# Designing a minibinder for a Sphingomonas 4'-phosphopantetheinyl transferase domain-containing protein

Target sequence: MIPLRHDGPLDRLDWDGTSPVIWRTADPGRGQRAPLADMLLTRLADEPVRLTRSITGQPRVAAPHGWYIGIAGRGELCLIAAARQPIAVDREAVDDAPPLWDMLTPAEARAVRAAPDPSRQWLRRWTIKEAYAKLVGDPRRMAAETIETRLIDDRQATAHRQGERAAHCWTRDVGGAIETVALWA

Starting binder sequence: GYSLNFQKELYQILKKKYPDASKEELRKAYQIILDPDLSKEEKVKKLKKMGFSPGIRKIISDFLDNN

This is the structural model for those sequences.
């Protein structure tokens, strides 16, 4: 199931009725993104929406049932996701910071060292780890180096921890940032 | 709630303050600091026992008060 990415005004969204939707729009700022999630979900579900937060502070859909959201903001843009299945998103600004090697598995570290742009591949893998941790829902007990990422191509990857469910991930490098979506495989 | 970015921030703070600590020791340290089931005093006690005596109380207080 491939996420539908939508940039710009929500009234231009051409939704197929089933795909997860990732809405990229101007970031109103931390603490002000929930109204955007309400707008998106109200449009997709076509009924009144009630949002709440989990005990760990993650946004949740209290009504209607069977809907899930994800929210990430960085720089001047945010991602609002809505789906009929658990979904997570992450957005990280590209910088030239060196990789944090201790946050990678040995296989990941070898791949990053061999990459044409190690800092960029490090950051791509980091956004995947962040999205995966959000999808699991308890990042406080999840060490980043225990999340194995595997790159399939320039846009697709997987993430998993031993003994836990795997995720399929979609990344894109756009506008000085890397944007990642994660769904359970 | 906490994100992996908190782990990254704490790892960098701890590695700068304790450059001789192993990767495993630093990981255990930030996991203790981020543990919601431990009080601040319990965190300080555990980390001092592991050898993080200089400055650990201030690191814990500064990080938790700002996050």
């Amino acid at each position: 199931m491939i996420p539908l990415r939508h940039d710009g005004p929500l009234d231009r969204l051409d939704w197929d009725g089933t795909s997860p939707v990732i809405w990229r729009t101007a970031d109103p700022g931390r603490g002000q993104r929930a109204p955007l999630a309400d707008m998106l979900l109200t449009r997709l579900a076509d009924e009144p929406v009630r949002l709440t937060r989990s005990i760990t502070g993650q946004p949740r859909v209290a009504a209607p049932h069977g809907w899930y959201i994800g929210i990430a903001g960085r720089g001047e843009l945010c991602l609002i996701a809505a789906a009929r299945q658990p979904i997570a998103v992450d957005r990280e600004a590209v910088d030239d910071a060196p990789p944090l090697w201790d946050m990678l598995t040995p296989a990941e570290a070898r791949a990053v060292r061999a990459a044409p742009d190690p800092s960029r591949q490090w950051l791509r893998r980091w956004t995947i780890k962040e999205a995966y941790a959000k999808l699991v829902g308890d990042p406080r007990r999840m060490a980043a180096e225990t999340i194995e990422t595997r790159l399939i191509d320039d846009r697709q990857a997987t993430a998993h921890r031993q003994g836990e469910r795997a995720a399929h991930c979609w990344t894109r490098d756009v506008g000085g940032a890397i944007e990642t979506v994660a769904l359970w495989a | 709630g906490y994100s992996l970015n908190f782990q990254k921030e704490l790892y960098q703070i701890l590695k700068k303050k304790y450059p001789d600590a192993s990767k495993e020791e630093l990981r255990k340290a930030y996991q203790i600091i981020l543990d919601p089931d431990l009080s601040k005093e319990e965190k300080v006690k555990k980390l001092k026992k592991m050898g993080f005596s200089p400055g650990i109380r201030k690191i814990i207080s500064d990080f938790l008060d700002n996050n």

All structures and binding outcomes here are computed predictions, with no laboratory measurement behind them.

## Design 1

What is your call on Y30K with L34Q: keep, cut, or indifferent? Cut; predicted binding worsens, and the starting binder remains the running best.

Both positions lie in the binder's second helix, where Y30 only grazes the target's M103 and L34 only grazes its R140. The substitutions replace an aromatic ring with a positive charge and a hydrophobic side chain with an amide. The variant has no reliable modelled placement on the target, so there are no new contacts to read and neither change can be singled out.

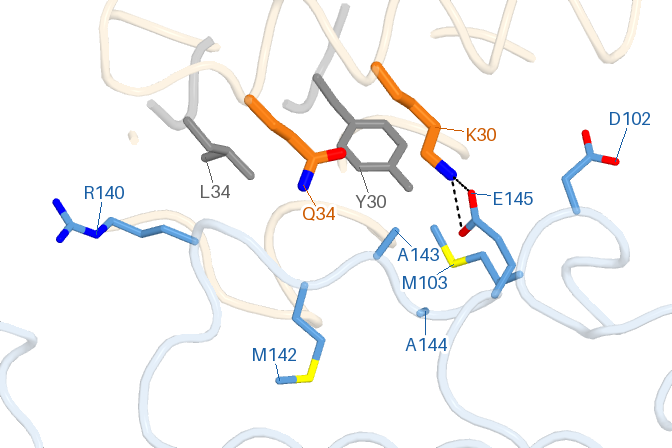
Y30K and L34Q near target M103, R140, M142 and E145, with old side chains in gray, new ones in orange and target residues in blue. Only one of the repeated predictions is pictured each time, with dashes for its possible hydrogen bonds; some don't hold up in repeat predictions, and the text doesn't count them.

## Design 2

Could K15D with D37H boost the binder's affinity for the target? No, the pair is predicted to reduce it, and the running best stands.

K15, in the binder's first helix, has no lasting contact with the target, and D37, in a loop, just brushes the target's R141. Histidine removes a negative charge near that arginine, which may cost some attraction, while K15D reverses a charge on the helix. The variant's binding position is uncertain, and the sparse old contacts do little to explain why.

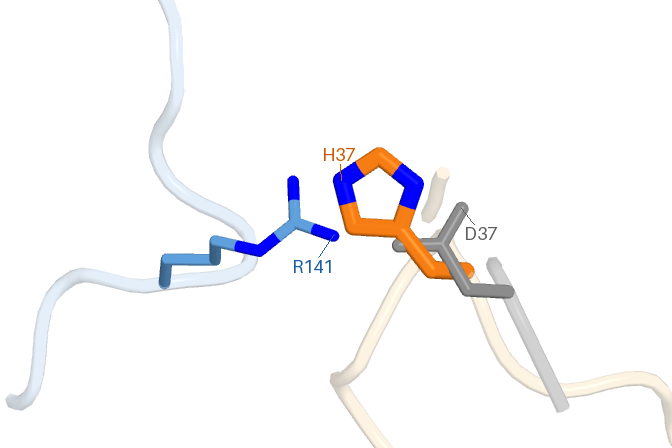
D37H beside target R141, with the variant laid onto the earlier design's pose.

## Design 3

Can you say whether S3T with Y11K raises predicted binding? It doesn't; it lowers it, so both substitutions are dropped.

The binder's S3 sits in the opening loop, at the fringe of target E130 and P139. Y11, in the first helix, does more: it hydrogen bonds to target D102 and rests against D102 and M103. Lysine might seem a good partner for an aspartate, but it lacks the flat face of tyrosine, and no convincing complex emerges. Losing the ring is a plausible cause, though S3T is not ruled out.

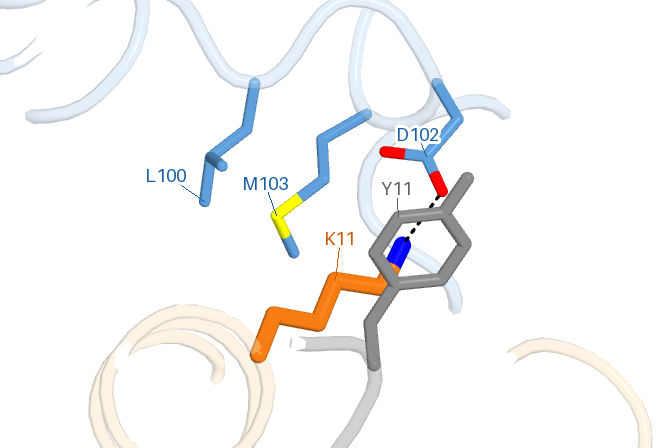
Y11K beside target L100, D102 and M103.

## Design 4

Does the variant with Y2K and R27I hold on to the target more tightly? Seemingly not; its predicted grip loosens, and the running best is unchanged.

Y2, in the binder's opening loop, lies against target R140, and R27, in the second helix, forms a salt bridge with target E145. Lysine would put a positive charge beside the arginine, and isoleucine cannot pair with the glutamate. Either could explain why the variant finds no dependable binding position.

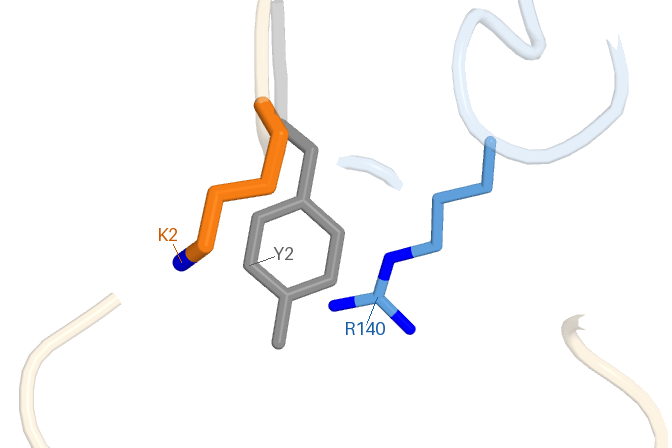
Y2K beside target R140.

## Design 5

Does the variant with L4Y and D37E lose affinity for the target? Yes, predicted affinity is lost, and neither substitution is kept.

L4, in the binder's first helix, nestles among target W126, K129, E130, A133 and P139, and a backbone hydrogen bond links it to E130. Tyrosine is larger and more rigid, so it may fit this pocket poorly. D37E lengthens the loop side chain near target R141 while keeping its charge. The variant cannot be placed with confidence, and L4Y is the likelier suspect.

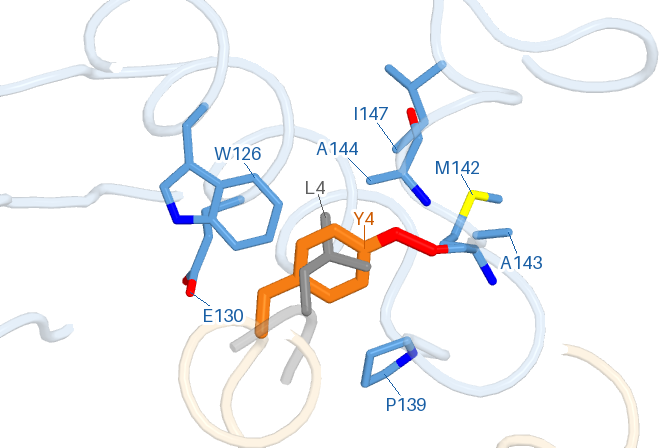
L4Y among target W126, E130, P139 and A144.

## Design 6

What is your call on Q31M with L34Q: keep, cut, or indifferent? Keep; predicted binding improves greatly, and this becomes the running best.

Both substitutions are in the binder's second helix. Q31 has no stable contact, whereas M31 lies across target R141, M142 and A143. L34 merely skims R140, whereas Q34 packs against it and hydrogen bonds to the backbone of R140 and M142. Elsewhere, the binder's Q7 and Y30 gain packing against target A143, and R27 against E145.

The chemistry appears to suit this target loop, with flexible methionine covering its surface and glutamine meeting its exposed backbone. L34Q is also part of design 1, so it does not help in every setting, and the credit here belongs to the pair.

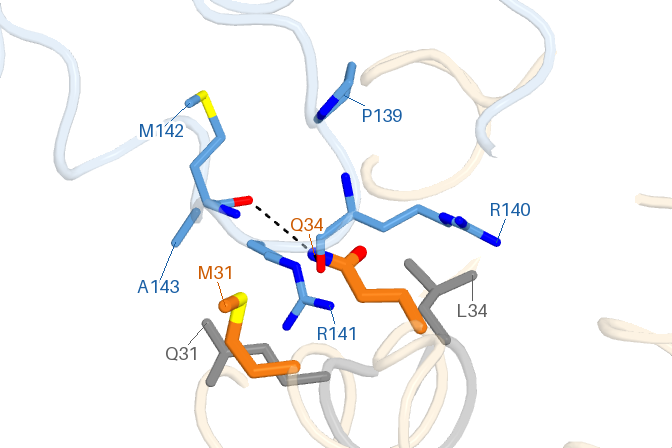
L34Q and Q31M along target P139, R140, R141, M142 and A143.

## Design 7

Could L4V with D35L boost the binder's affinity for the target? No, the pair is predicted to reduce it sharply, so design 6 remains the running best.

The binder's L4 now reaches target A144 as well as the rest of its pocket. Valine is shorter and less suited to a helix, so it may leave that space poorly filled. D35L removes a negative charge from a binder loop that lightly touches target R141. With no trustworthy bound structure, the two effects cannot be separated.

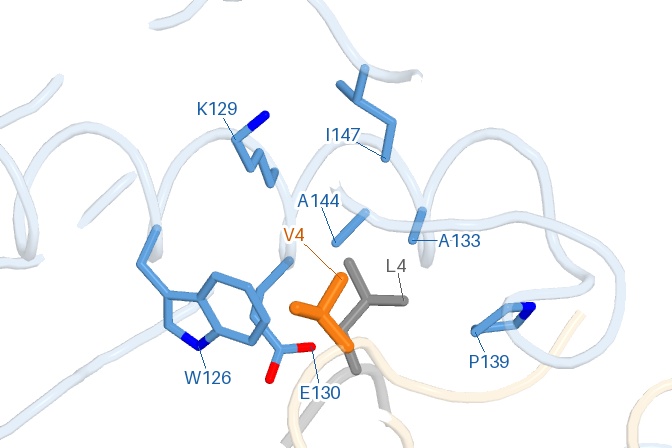
L4V among target W126, K129, E130 and A133, with the variant laid onto the earlier design's pose.

## Design 8

Can you say whether F6H with P54E raises predicted binding? It does, and both substitutions join the running best.

Position 6 is in the binder's first helix and position 54 is in a later loop. Neither makes a persistent contact with the target before or after, so the contacts do not explain the gain. The more polar side chains might influence the binder's own fold or surface charge, but that is conjecture.

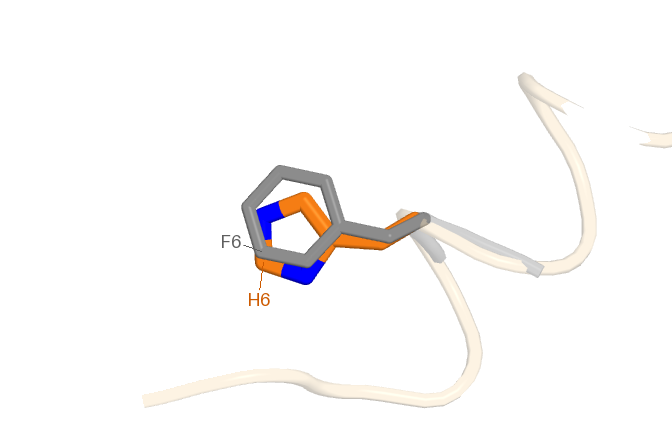
F6H, with no target residue close enough to be drawn.

## Design 9

Does the variant with Y2W and S3H hold on to the target more tightly? Seemingly not; its predicted grip loosens, and design 8 remains the running best.

In the binder's opening loop, W2 keeps the tyrosine's packing against target R140 and extends it to P139. H3 forms a hydrogen bond to target E130, which serine only brushes. These added contacts do not account for the decline. One possibility is that the two bulkier neighbours strain the loop.

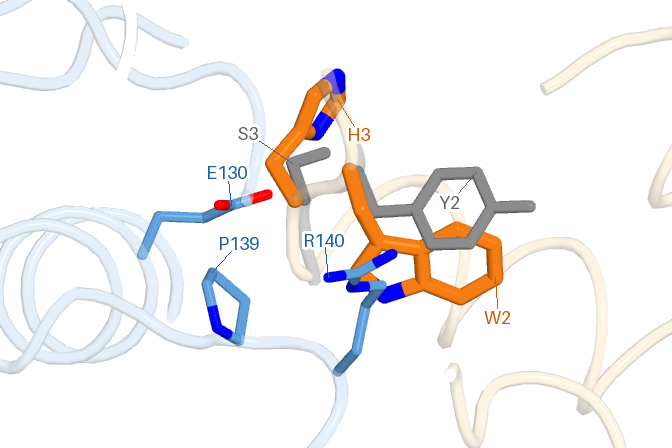
Y2W and S3H beside target E130, P139 and R140.

## Design 10

Does the variant with Y2W and K23R lose affinity for the target? No, it gains predicted affinity and becomes the running best, carrying both substitutions forward.

The binder's W2 rests against target R140, as tyrosine does, but offers a broader aromatic face. In the second helix, K23 simply leans on target D102. R23 keeps that contact and adds hydrogen bonds to the backbone of D102 and L104, a role well suited to arginine's spread of donors.

Y2W appears in design 9 too, so its partner seems to matter. The contrast could reflect a benefit from K23R, a cost from S3H, or both.

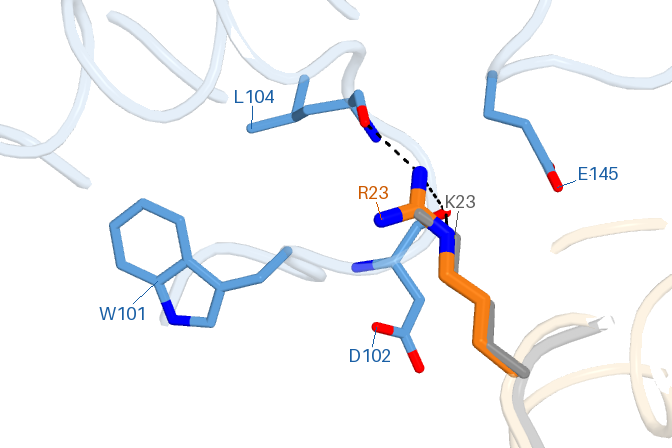
K23R beside target W101, D102, L104 and E145.

## Design 11

What is your call on W2Y with Y30K: keep, cut, or indifferent? Cut; predicted binding worsens greatly, and design 10 remains the running best.

Restoring tyrosine at binder position 2 preserves the contact with target R140. In the second helix, Y30 packs against target M103 and A143, and K30 trades that packing for a salt bridge with E145. The binder's K15 and R23 also gain salt bridges with target D102, and L4 gains contact with P139, while Q34 loses a hydrogen bond to the P139 backbone.

The extra charge pairs evidently fall short of compensating in this prediction. Lost packing at position 30 and the smaller ring at position 2 are both candidate causes.

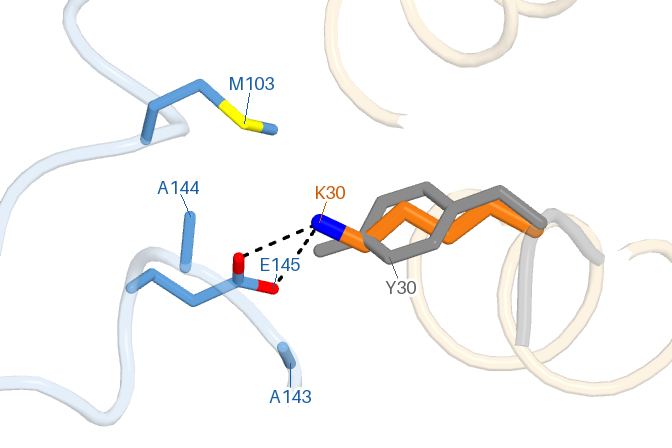
Y30K beside target M103, A143, A144 and E145.

## Design 12

Could A29G with Y30K boost the binder's affinity for the target? No, predicted affinity stays about level, and the running best is retained.

Position 29, in the binder's second helix, has no regular target contact as either alanine or glycine. K30 again pairs with target E145 and gives up A143, but this time it keeps the packing against M103. The binder's K15 gains a salt bridge with target D102, and R27 a hydrogen bond to its backbone. In exchange, Q7 loses its packing against A143, and R23 loses its hydrogen bonds to the D102 and L104 backbone.

Lysine at position 30 can therefore be tolerated. The contrast with design 11 suggests value in keeping W2 or the M103 contact, although A29G could also be helping.

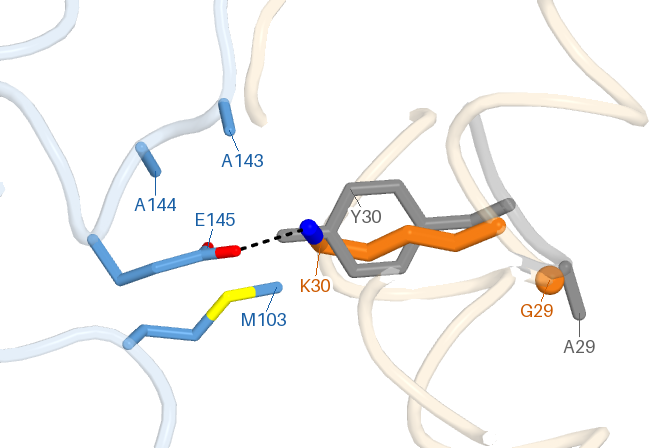
Y30K and A29G near target M103, A143, A144 and E145.

## Design 13

Can you say whether L4M with R27P raises predicted binding? It doesn't; it lowers it steeply, and both substitutions are discarded.

Methionine keeps binder position 4 hydrophobic, but lacks the branched shape that leucine presents to target W126, K129, E130, A133 and A144. R27 packs against target A143 and E145 and forms a salt bridge with the latter. Proline cannot make that bridge and may kink the second helix. No credible bound arrangement emerges, and with so disruptive a partner, little can be concluded about L4M itself.

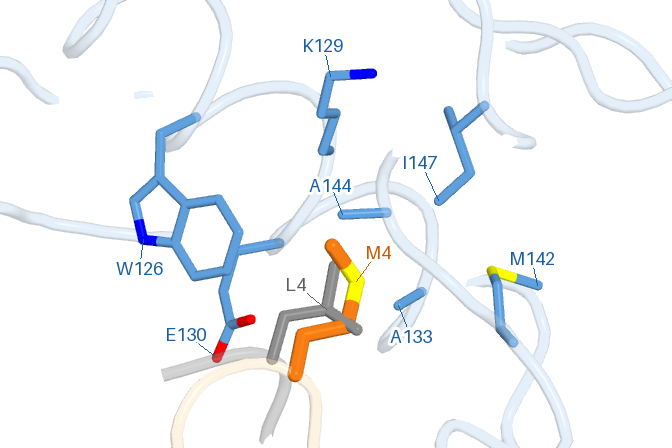
L4M among target W126, K129, E130, A133 and A144.

## Design 14

Does the variant with L4F and Y11A hold on to the target more tightly? Seemingly not; its predicted grip loosens greatly, and the running best stands.

Both substitutions alter contact points on the binder's first helix. Phenylalanine brings a rigid ring to the leucine's pocket beside target W126 and E130. Alanine removes both the ring that Y11 lays against target D102 and M103 and the hydroxyl suited to bonding with D102. Crowding at one site and a gap at the other could explain why the binding position becomes uncertain.

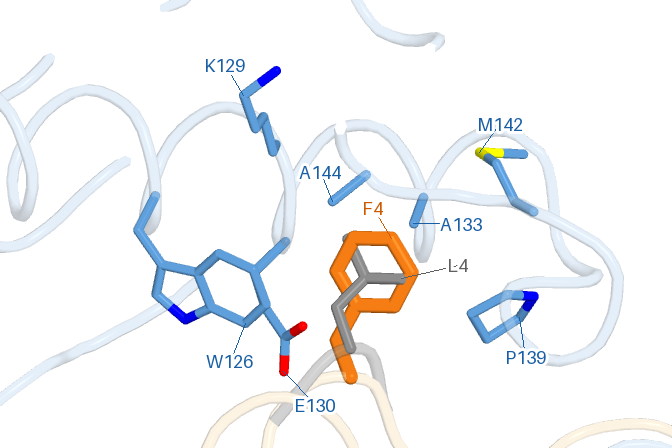
L4F among target W126, K129, E130, A133 and P139.

## Design 15

Does the variant with L4A and Y11W lose affinity for the target? Yes, much predicted affinity is lost, and neither substitution is kept.

Alanine at binder position 4 would leave much of the pocket by target W126 and A133 empty. Tryptophan keeps position 11 aromatic, but changes its shape and hydrogen bonding geometry next to target D102 and M103. Again the complex cannot be modelled reliably. Since smaller and larger replacements at both positions appear in poorer designs, a specific fit may matter more than size.

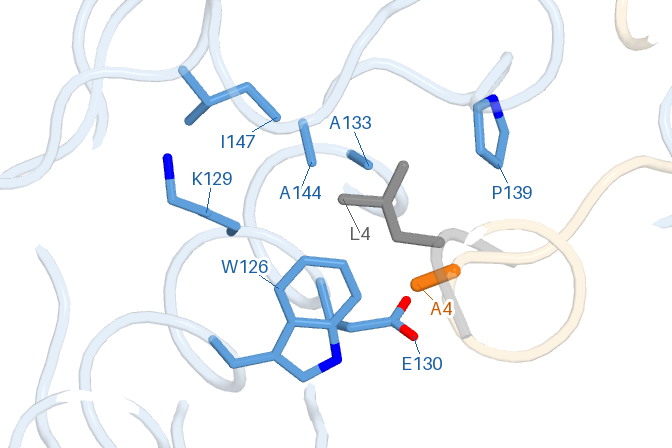
L4A among target W126, K129, E130 and A133, with the variant laid onto the earlier design's pose.

## The overall best and what this target wants

Design 10 is the overall best, carrying Y2W, F6H, K23R, Q31M, L34Q and P54E. It is predicted to bind far better than the starting binder, and its interface is modelled with confidence.

Final binder sequence: GWSLNHQKELYQILKKKYPDASREELRKAYMIIQDPDLSKEEKVKKLKKMGFSEGIRKIISDFLDNN

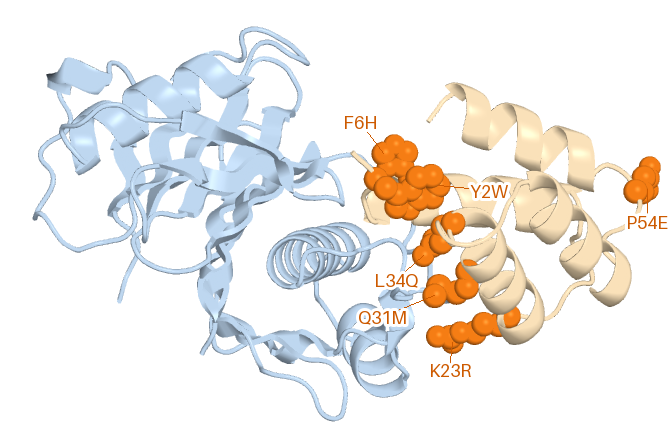
The whole final complex, with the target in pale blue, the binder in pale orange and side chains that differ from the start as orange spheres.

On the binder's first helix, the predictions favor leucine at position 4 for the pocket around target W126, K129, E130, A133 and A144, and tyrosine at position 11 for D102 and M103. Between them, the amide of N5 hydrogen bonds to target E92, W126 and E130, and that of Q7 to the backbone of M142 and A144. The binder's K8 and Q12 cover target L100. These supporting positions are never varied, so their preferences are untested.

On the second helix, the predictions favor arginine at position 23 for the target's D102 and L104 backbone, and arginine at 27 for E145. Methionine at 31 covers target R141 to A143, and glutamine at 34 bonds to the backbone of P139, R140 and M142. Position 30 packs against M103 and A143 as tyrosine and tolerates lysine in one setting. In the binder's loops, an aromatic W2 meets target R140, P36 rests against R140 and R141, and an acidic D37 pairs with R141.

The predictions argue against replacing the binder's L4, Y11 or R27, with the caution that every such substitution is tested alongside another. They also discourage adding salt bridges or hydrogen bonds for their own sake. What they favor is a closely fitted leucine anchor, hydrophobic cover over the target's loops, and polar side chains that reach the backbone of those loops.